Designing a small binder for a four helix bundle protein

The target is a four helix bundle protein from Turicimonas muris, or possibly one domain of it.

Target sequence: MNRELETKLKTIADHYGLGIQMTKLAEECGEYAASSLKTAVYIDMKNNGHPAEYCYEKIDKSQDESLKEMADVLVLTKQIEYLLVKEAPELKETIERLMTEKVNRQLKRIEKEKNYEH

The site is a long, largely hydrophobic surface formed by the target's helices and fringed with polar and charged side chains. A 72-residue minibinder lays two helices and their connecting loop along it.

Starting binder sequence: HREKELQKIAKEVSEEQIEFLEILKEALKENPKFKSSFAKLAALVDNMIIAFAVVIANIKAMEESEKKRKGK

Every structure and every effect on binding described here is computed, and none is measured. Each mutant is made from the running best, initially the starting design, and compared with it. All changes are in the binder.

What happens with Lys33Pro + Ala61Leu, one change in the loop and one in the second helix?

Prediction: The mutant is a far poorer predicted binder. Lys33 has a salt bridge and a hydrogen bond with target Glu87, and the Ala61 backbone bonds to target Asn47. Neither replacement keeps a steady contact, and the binder shifts. Proline may restrict the loop's shape, but its effect cannot be separated from the leucine's.

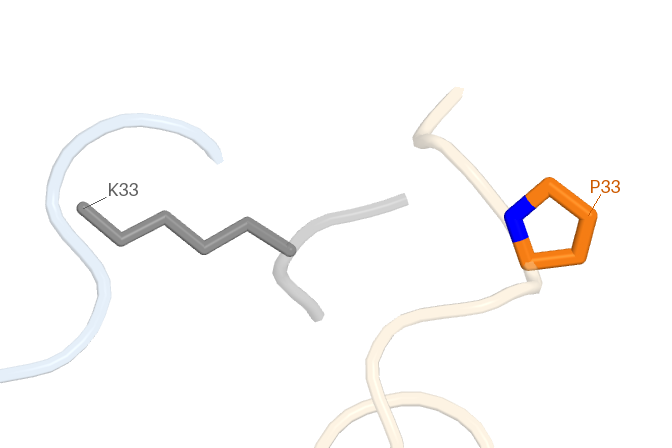
Lys33Pro, with the old binder overlaid on the new pose, has its old side chain in gray and its new one in orange; target residues, blue in close-ups, are too distant to appear here. Dashes in these pictures mark polar contacts in a single prediction; the text follows the consensus of the predictions, so the two can differ.

Suppose each helix gains an aromatic ring, through Ala27Tyr + Leu44Phe?

Prediction: Binding becomes much less likely, by the model. Ala27 lightly touches the target patch around Leu91 and Ile95, while Leu44 rests against target Leu25, Ala26 and Cys29. The mutant cannot be placed reliably, so crowding by the rings is only a plausible explanation.

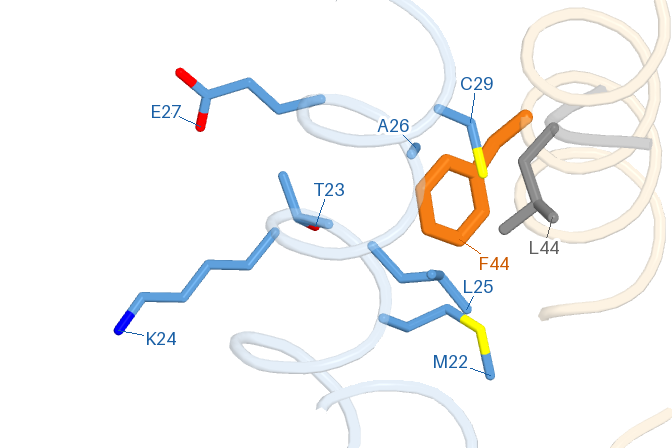
Leu44Phe is overlaid on the earlier pose, near target Met22, Leu25, Ala26 and Cys29.

How does the first helix take Ser14Met + Glu26Asp?

Prediction: This is a much poorer predicted binder. Ser14 hydrogen bonds to target Tyr32, whereas methionine lies against that ring and target Val73, and binder Met48 and Ala51 lose their hold on the ring. The shorter Asp26 hardly reaches target Leu98, which glutamate contacts. Either loss of packing could matter.

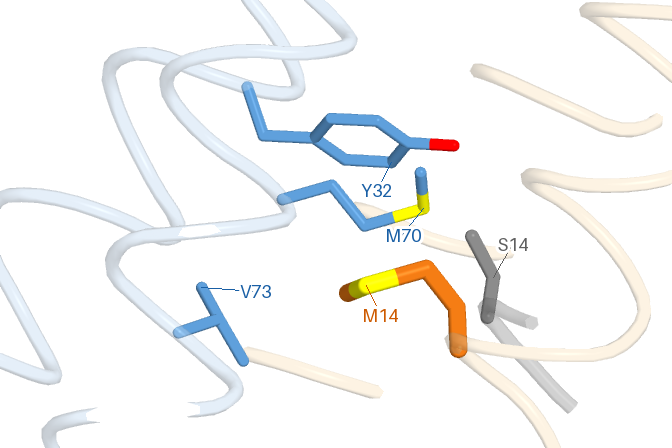
Ser14Met is shown with target Tyr32, Met70 and Val73.

What about two neighbours in the first helix, Ile23Gln + Leu24Phe?

Prediction: By the model, this mutant is far less likely to bind. Ile23 sits against target Ile95, Leu98 and Met99, and Leu24 against target Glu81 and Ile95. No dependable arrangement emerges after the changes. A polar amide probably suits this greasy patch badly, and a rigid ring may not fit.

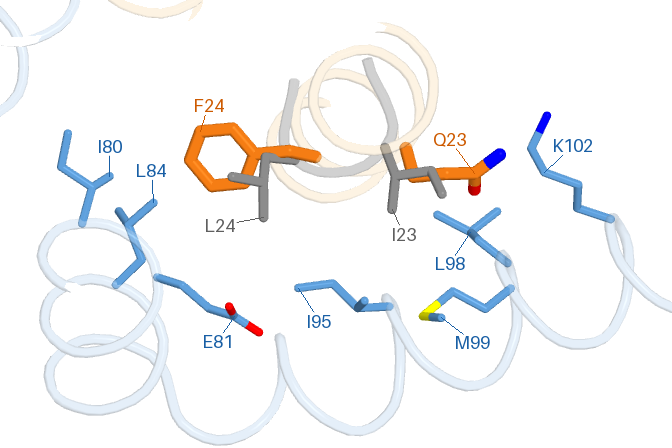
Ile23Gln + Leu24Phe appears among target Glu81, Leu84, Ile95, Leu98 and Met99.

What follows when two side chains in the second helix shrink, with Met48Ser + Phe52Leu?

Prediction: The result is a better predicted binder and becomes the running best. Met48 lies against target Cys29 and Tyr32, while Phe52 has no consistent partner. Now Leu52 takes over those contacts, and Ser48 fits against target Leu25 and Cys29, hydrogen bonding to the backbone of target Ala26. Together they may seat the helix more snugly.

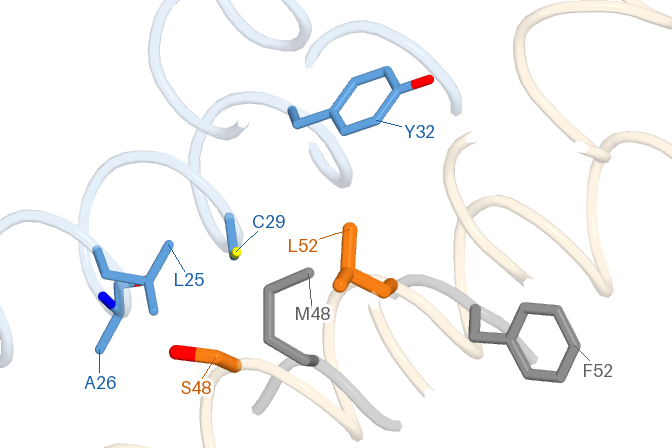
Met48Ser + Phe52Leu is shown with target Leu25, Ala26, Cys29 and Tyr32, the old binder overlaid on the new pose.

With that pair carried forward, what does Ser14His + Val55Thr do?

Prediction: It makes a far poorer predicted binder. Ser14 now only grazes target Tyr32; histidine hydrogen bonds to it and also reaches target Met70. On the second helix, Val55 covers target Tyr32, Ala33 and Ser36, but the more polar threonine keeps only the tyrosine. The added hydrogen bond may not repay the lost packing.

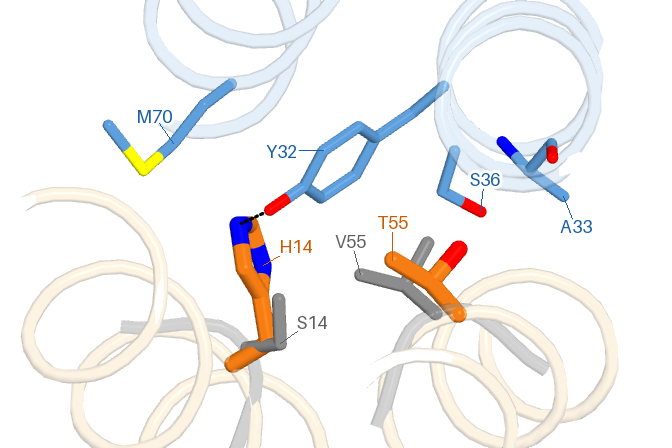
Ser14His + Val55Thr is drawn beside target Tyr32, Ala33, Ser36 and Met70.

Where does Ser14Lys + Arg69Phe lead?

Prediction: The model finds binding much less likely. Lys14 turns serine's light touch on target Tyr32 into packing and a hydrogen bond, but binder Val13 and Gln17 lose target Leu74. Near the end of the second helix, either residue at 69 scarcely meets target Asn47. The long lysine may be unsettling its neighbours.

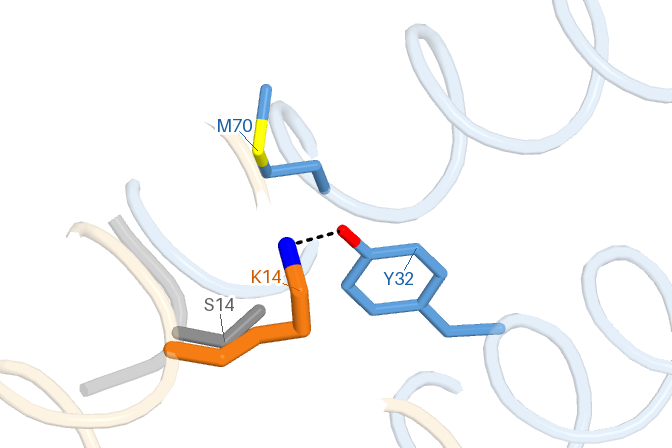
Ser14Lys appears with target Tyr32 and Met70.

And if a serine in each helix is replaced, as in Ser14Thr + Ser48Lys?

Prediction: A much poorer predicted binder results. Thr14 gains a hydrogen bond to target Tyr32, but Lys48 gives up serine's contacts with target Leu25, Ala26 and Cys29, and the binder moves. That close, nonpolar spot probably has little room for a long charged chain, though threonine may contribute too.

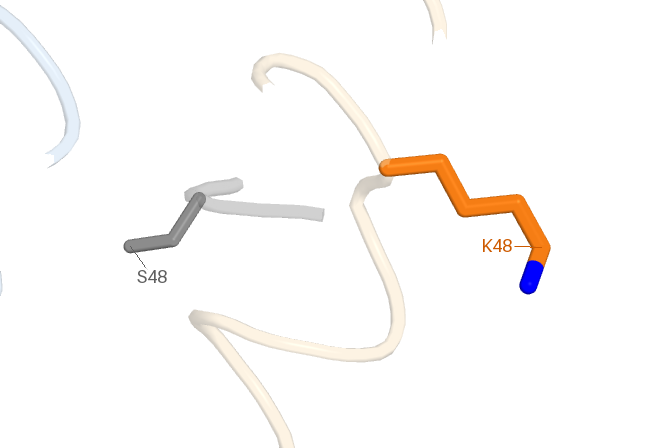
Ser48Lys is shown with the old binder overlaid on the new pose and no target residue near enough to draw.

What should we expect of Leu24Gln + Asn31Tyr, in the first helix and the loop?

Prediction: This mutant is far less likely to bind, by the model. Leu24 touches target Leu84 and Ile95, and glutamine retains only the former. Tyr31 stays against target Glu90 and Leu91 but lacks asparagine's hydrogen bond to Glu90, which also loses its salt bridge to binder Lys33. Both hydrophobic and polar losses could count.

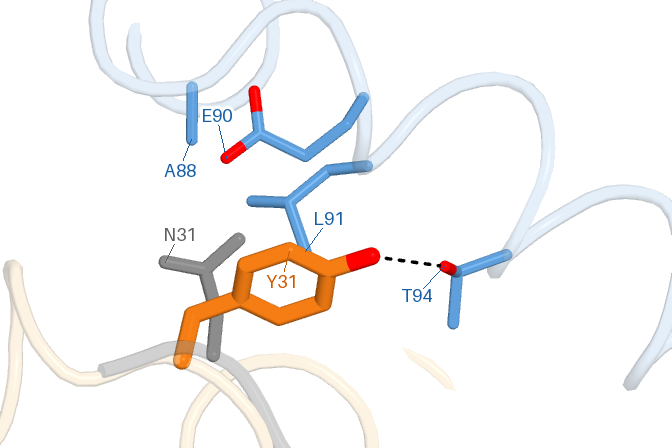
Asn31Tyr is drawn near target Ala88, Glu90, Leu91 and Thr94.

How does Glu26Gln + Leu52Trp compare?

Prediction: It is a far poorer predicted binder. Gln26 keeps glutamate's contact with target Leu98. Trp52 keeps target Cys29 and Tyr32 and adds target Val73, yet binder Ser48 loses its bond to the target backbone and binder Val45 leaves target Met22. The large ring may prop the second helix away.

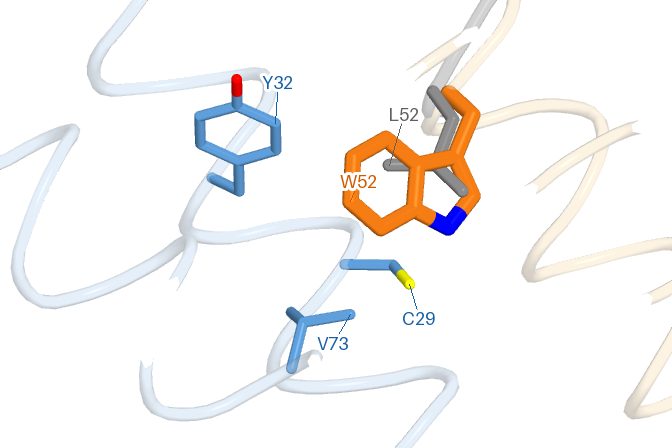
Leu52Trp is shown with target Cys29, Tyr32 and Val73.

What comes of Leu21Met + Glu30Gln, both in the first helix?

Prediction: Binding is about as likely as before, by the model, and the running best stands. Met21 settles against target Leu25, which leucine only brushes. The salt bridge from Glu30 to target Arg97 becomes a hydrogen bond, suggesting that a neutral polar partner can serve there.

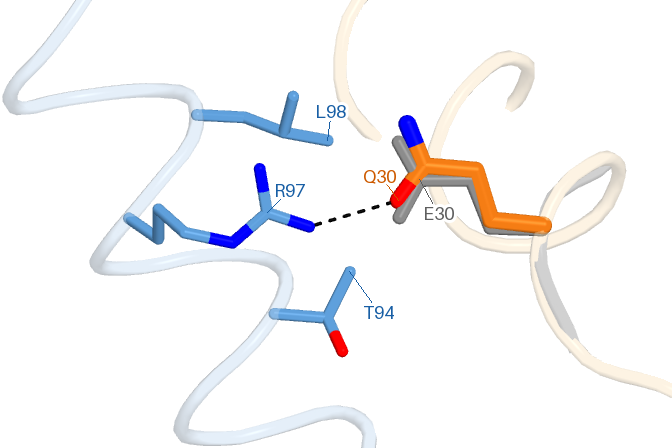
Glu30Gln appears beside target Thr94, Arg97 and Leu98.

What if that change is paired with one in the loop, as Glu30Gln + Lys33Gly?

Prediction: The mutant is a comparable predicted binder and is not kept. Gln30 again bonds to target Arg97, while glycine drops lysine's contacts with target Glu87, Ala88 and Glu90. These seem dispensable here, so the earlier Lys33Pro + Ala61Leu result may owe more to proline's rigidity or to Leu61.

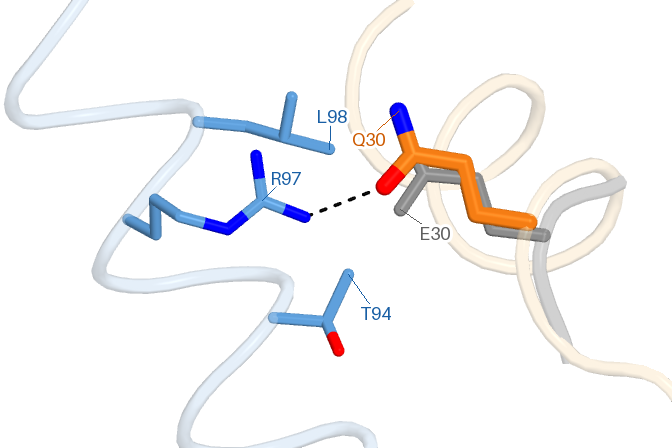
Glu30Gln is drawn in this mutant with target Thr94, Arg97 and Leu98.

How does Glu3Ala + Ser14Tyr fare?

Prediction: By the model, it is much less likely to bind. At the start of the first helix, Ala3 nearly loses glutamate's contact with target Gln63. Tyr14 reaches well beyond serine, meeting target Tyr32, Met70 and Val73 and bonding to the Met70 backbone, while binder Val13 loses that methionine. The contacts alone do not explain so large a drop.

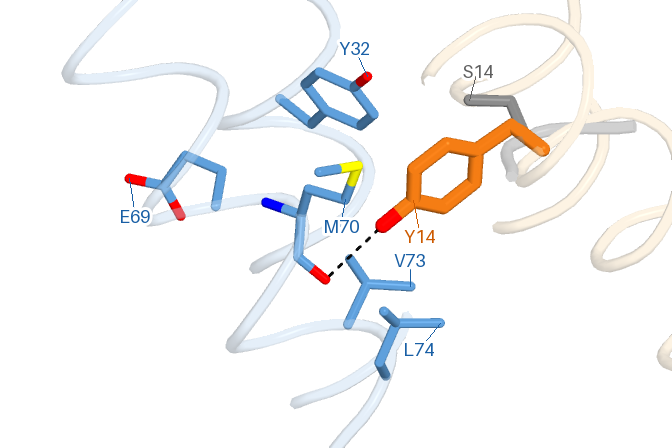
Ser14Tyr is shown among target Tyr32, Glu69, Met70, Val73 and Leu74.

What happens when one side chain grows and another shrinks, in Ala10Gln + Asn58Ala?

Prediction: This is a better predicted binder, and both changes join the running best. In the first helix, Gln10 lies against target Tyr32 and Met70, which alanine hardly reaches. In the second, Ala58 trades asparagine's hydrogen bonds to target Ser36 for packing on Ser36 and Leu37, and binder Ser65 gains bonds to target Asp44 and Asn47. Perhaps one change fills a gap while the other lets its helix approach.

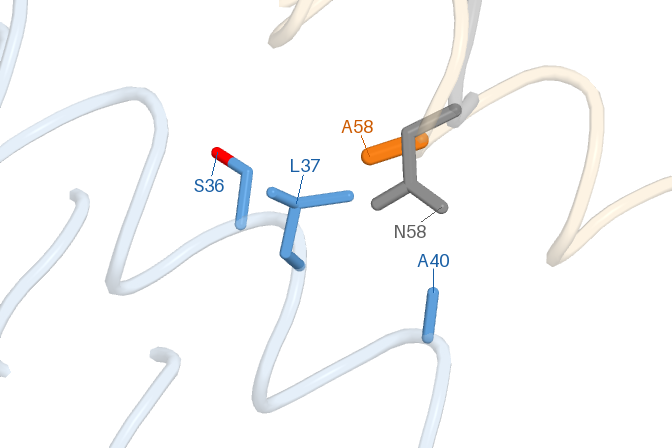
Asn58Ala appears with target Ser36, Leu37 and Ala40.

From there, what is the effect of Glu19Asp + Leu41Tyr?

Prediction: The modelled likelihood of binding hardly moves, and neither change is kept. Asp19, in the first helix, forms a salt bridge to target Lys102 that glutamate lacks. Tyr41, in the second, covers target Leu18 and Met22 as leucine does. Salt bridges may bring little where water competes for the charges.

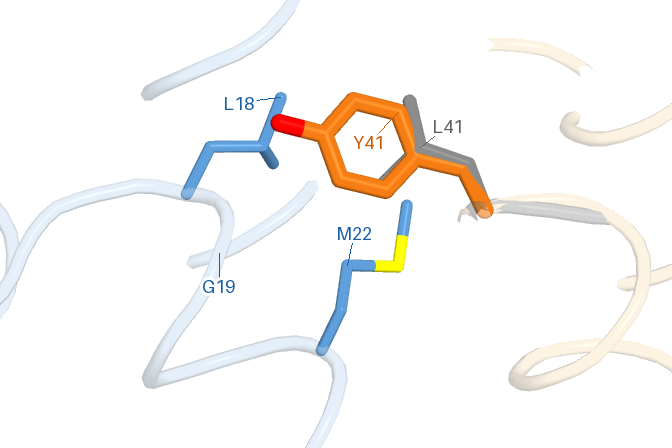
Leu41Tyr is drawn beside target Leu18, Gly19 and Met22.

What about Glu3Ile + Leu6Arg, near the binder's amino terminus?

Prediction: It is a similar predicted binder, leaving the running best in place. Ile3 engages target Tyr56, Ile59 and Gln63, where glutamate makes only glancing contact. Arg6 preserves leucine's contact with target Leu67 and adds target Gln63 and a salt bridge to target Asp64. Extra contacts at this end seem to count for little.

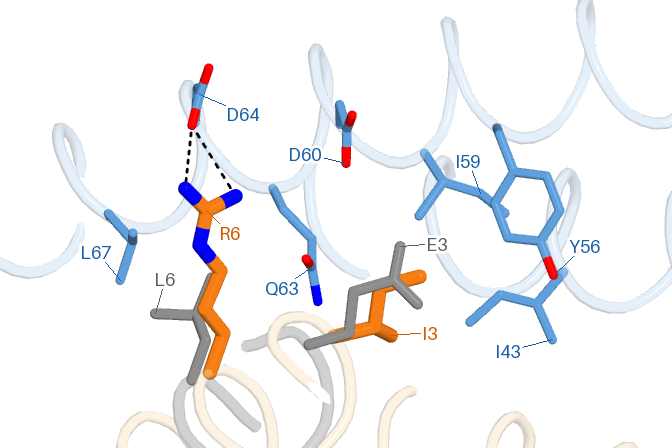
Glu3Ile + Leu6Arg is shown with target Tyr56, Ile59, Gln63, Asp64 and Leu67.

How does the first helix respond to Gln17His + Glu26Asp?

Prediction: The mutant is about equally likely to bind, by the model, and is not carried forward. His17 preserves glutamine's hydrogen bond to target Thr77 and contact with target Leu74, adding target Val73, though binder Val13 loses its packing. Asp26 again withdraws from target Leu98. Its tolerance here points toward methionine as the trouble in Ser14Met + Glu26Asp, although the backgrounds differ.

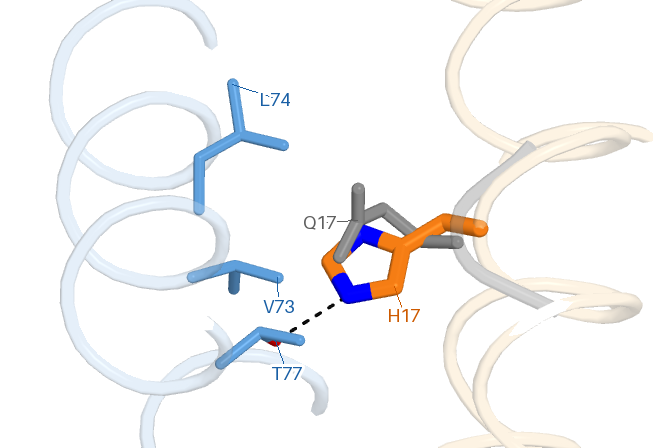
Gln17His appears with target Val73, Leu74 and Thr77.

The best design overall carries Ala10Gln + Met48Ser + Phe52Leu + Asn58Ala. It is a better predicted binder than the start, with a confidently modelled interface.

Final binder sequence: HREKELQKIQKEVSEEQIEFLEILKEALKENPKFKSSFAKLAALVDNSIIALAVVIAAIKAMEESEKKRKGK

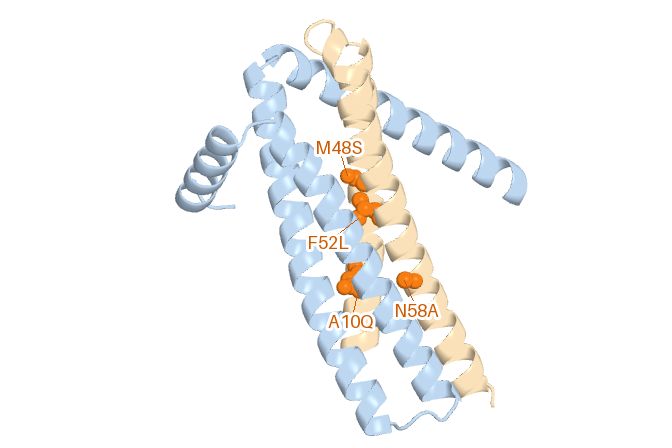
The whole final complex shows the target in pale blue, the binder in pale orange and the side chains that differ from the start as orange spheres.

So what does this target want? The changes come in pairs, so preferences at single positions are inferences. Around target Leu84, Leu91, Ile95 and Leu98, the predictions favor hydrophobic cover from binder Ile23, Leu24, Leu28 and Phe34. Along target Leu25 to Leu37, they favor modest side chains on the binder's second helix: serine at 48, leucine at 52, valine at 55 and alanine at 58. They also favor a glutamine at binder position 10 reaching target Tyr32 and Met70, and accept either hydrogen bonding residue tried at 17, opposite target Thr77.

The predictions favor keeping binder Ser14 small: every larger replacement adds contacts, yet belongs to a far poorer predicted binder. They also argue against polar residues at binder positions 23, 24 and 55, lysine at 48, proline at 33, and large rings at 24, 27, 31, 44 and 52. Charges at the rim appear more negotiable. Above all, the predictions favor two closely seated helices, with no side chain gaining contacts at the expense of that fit.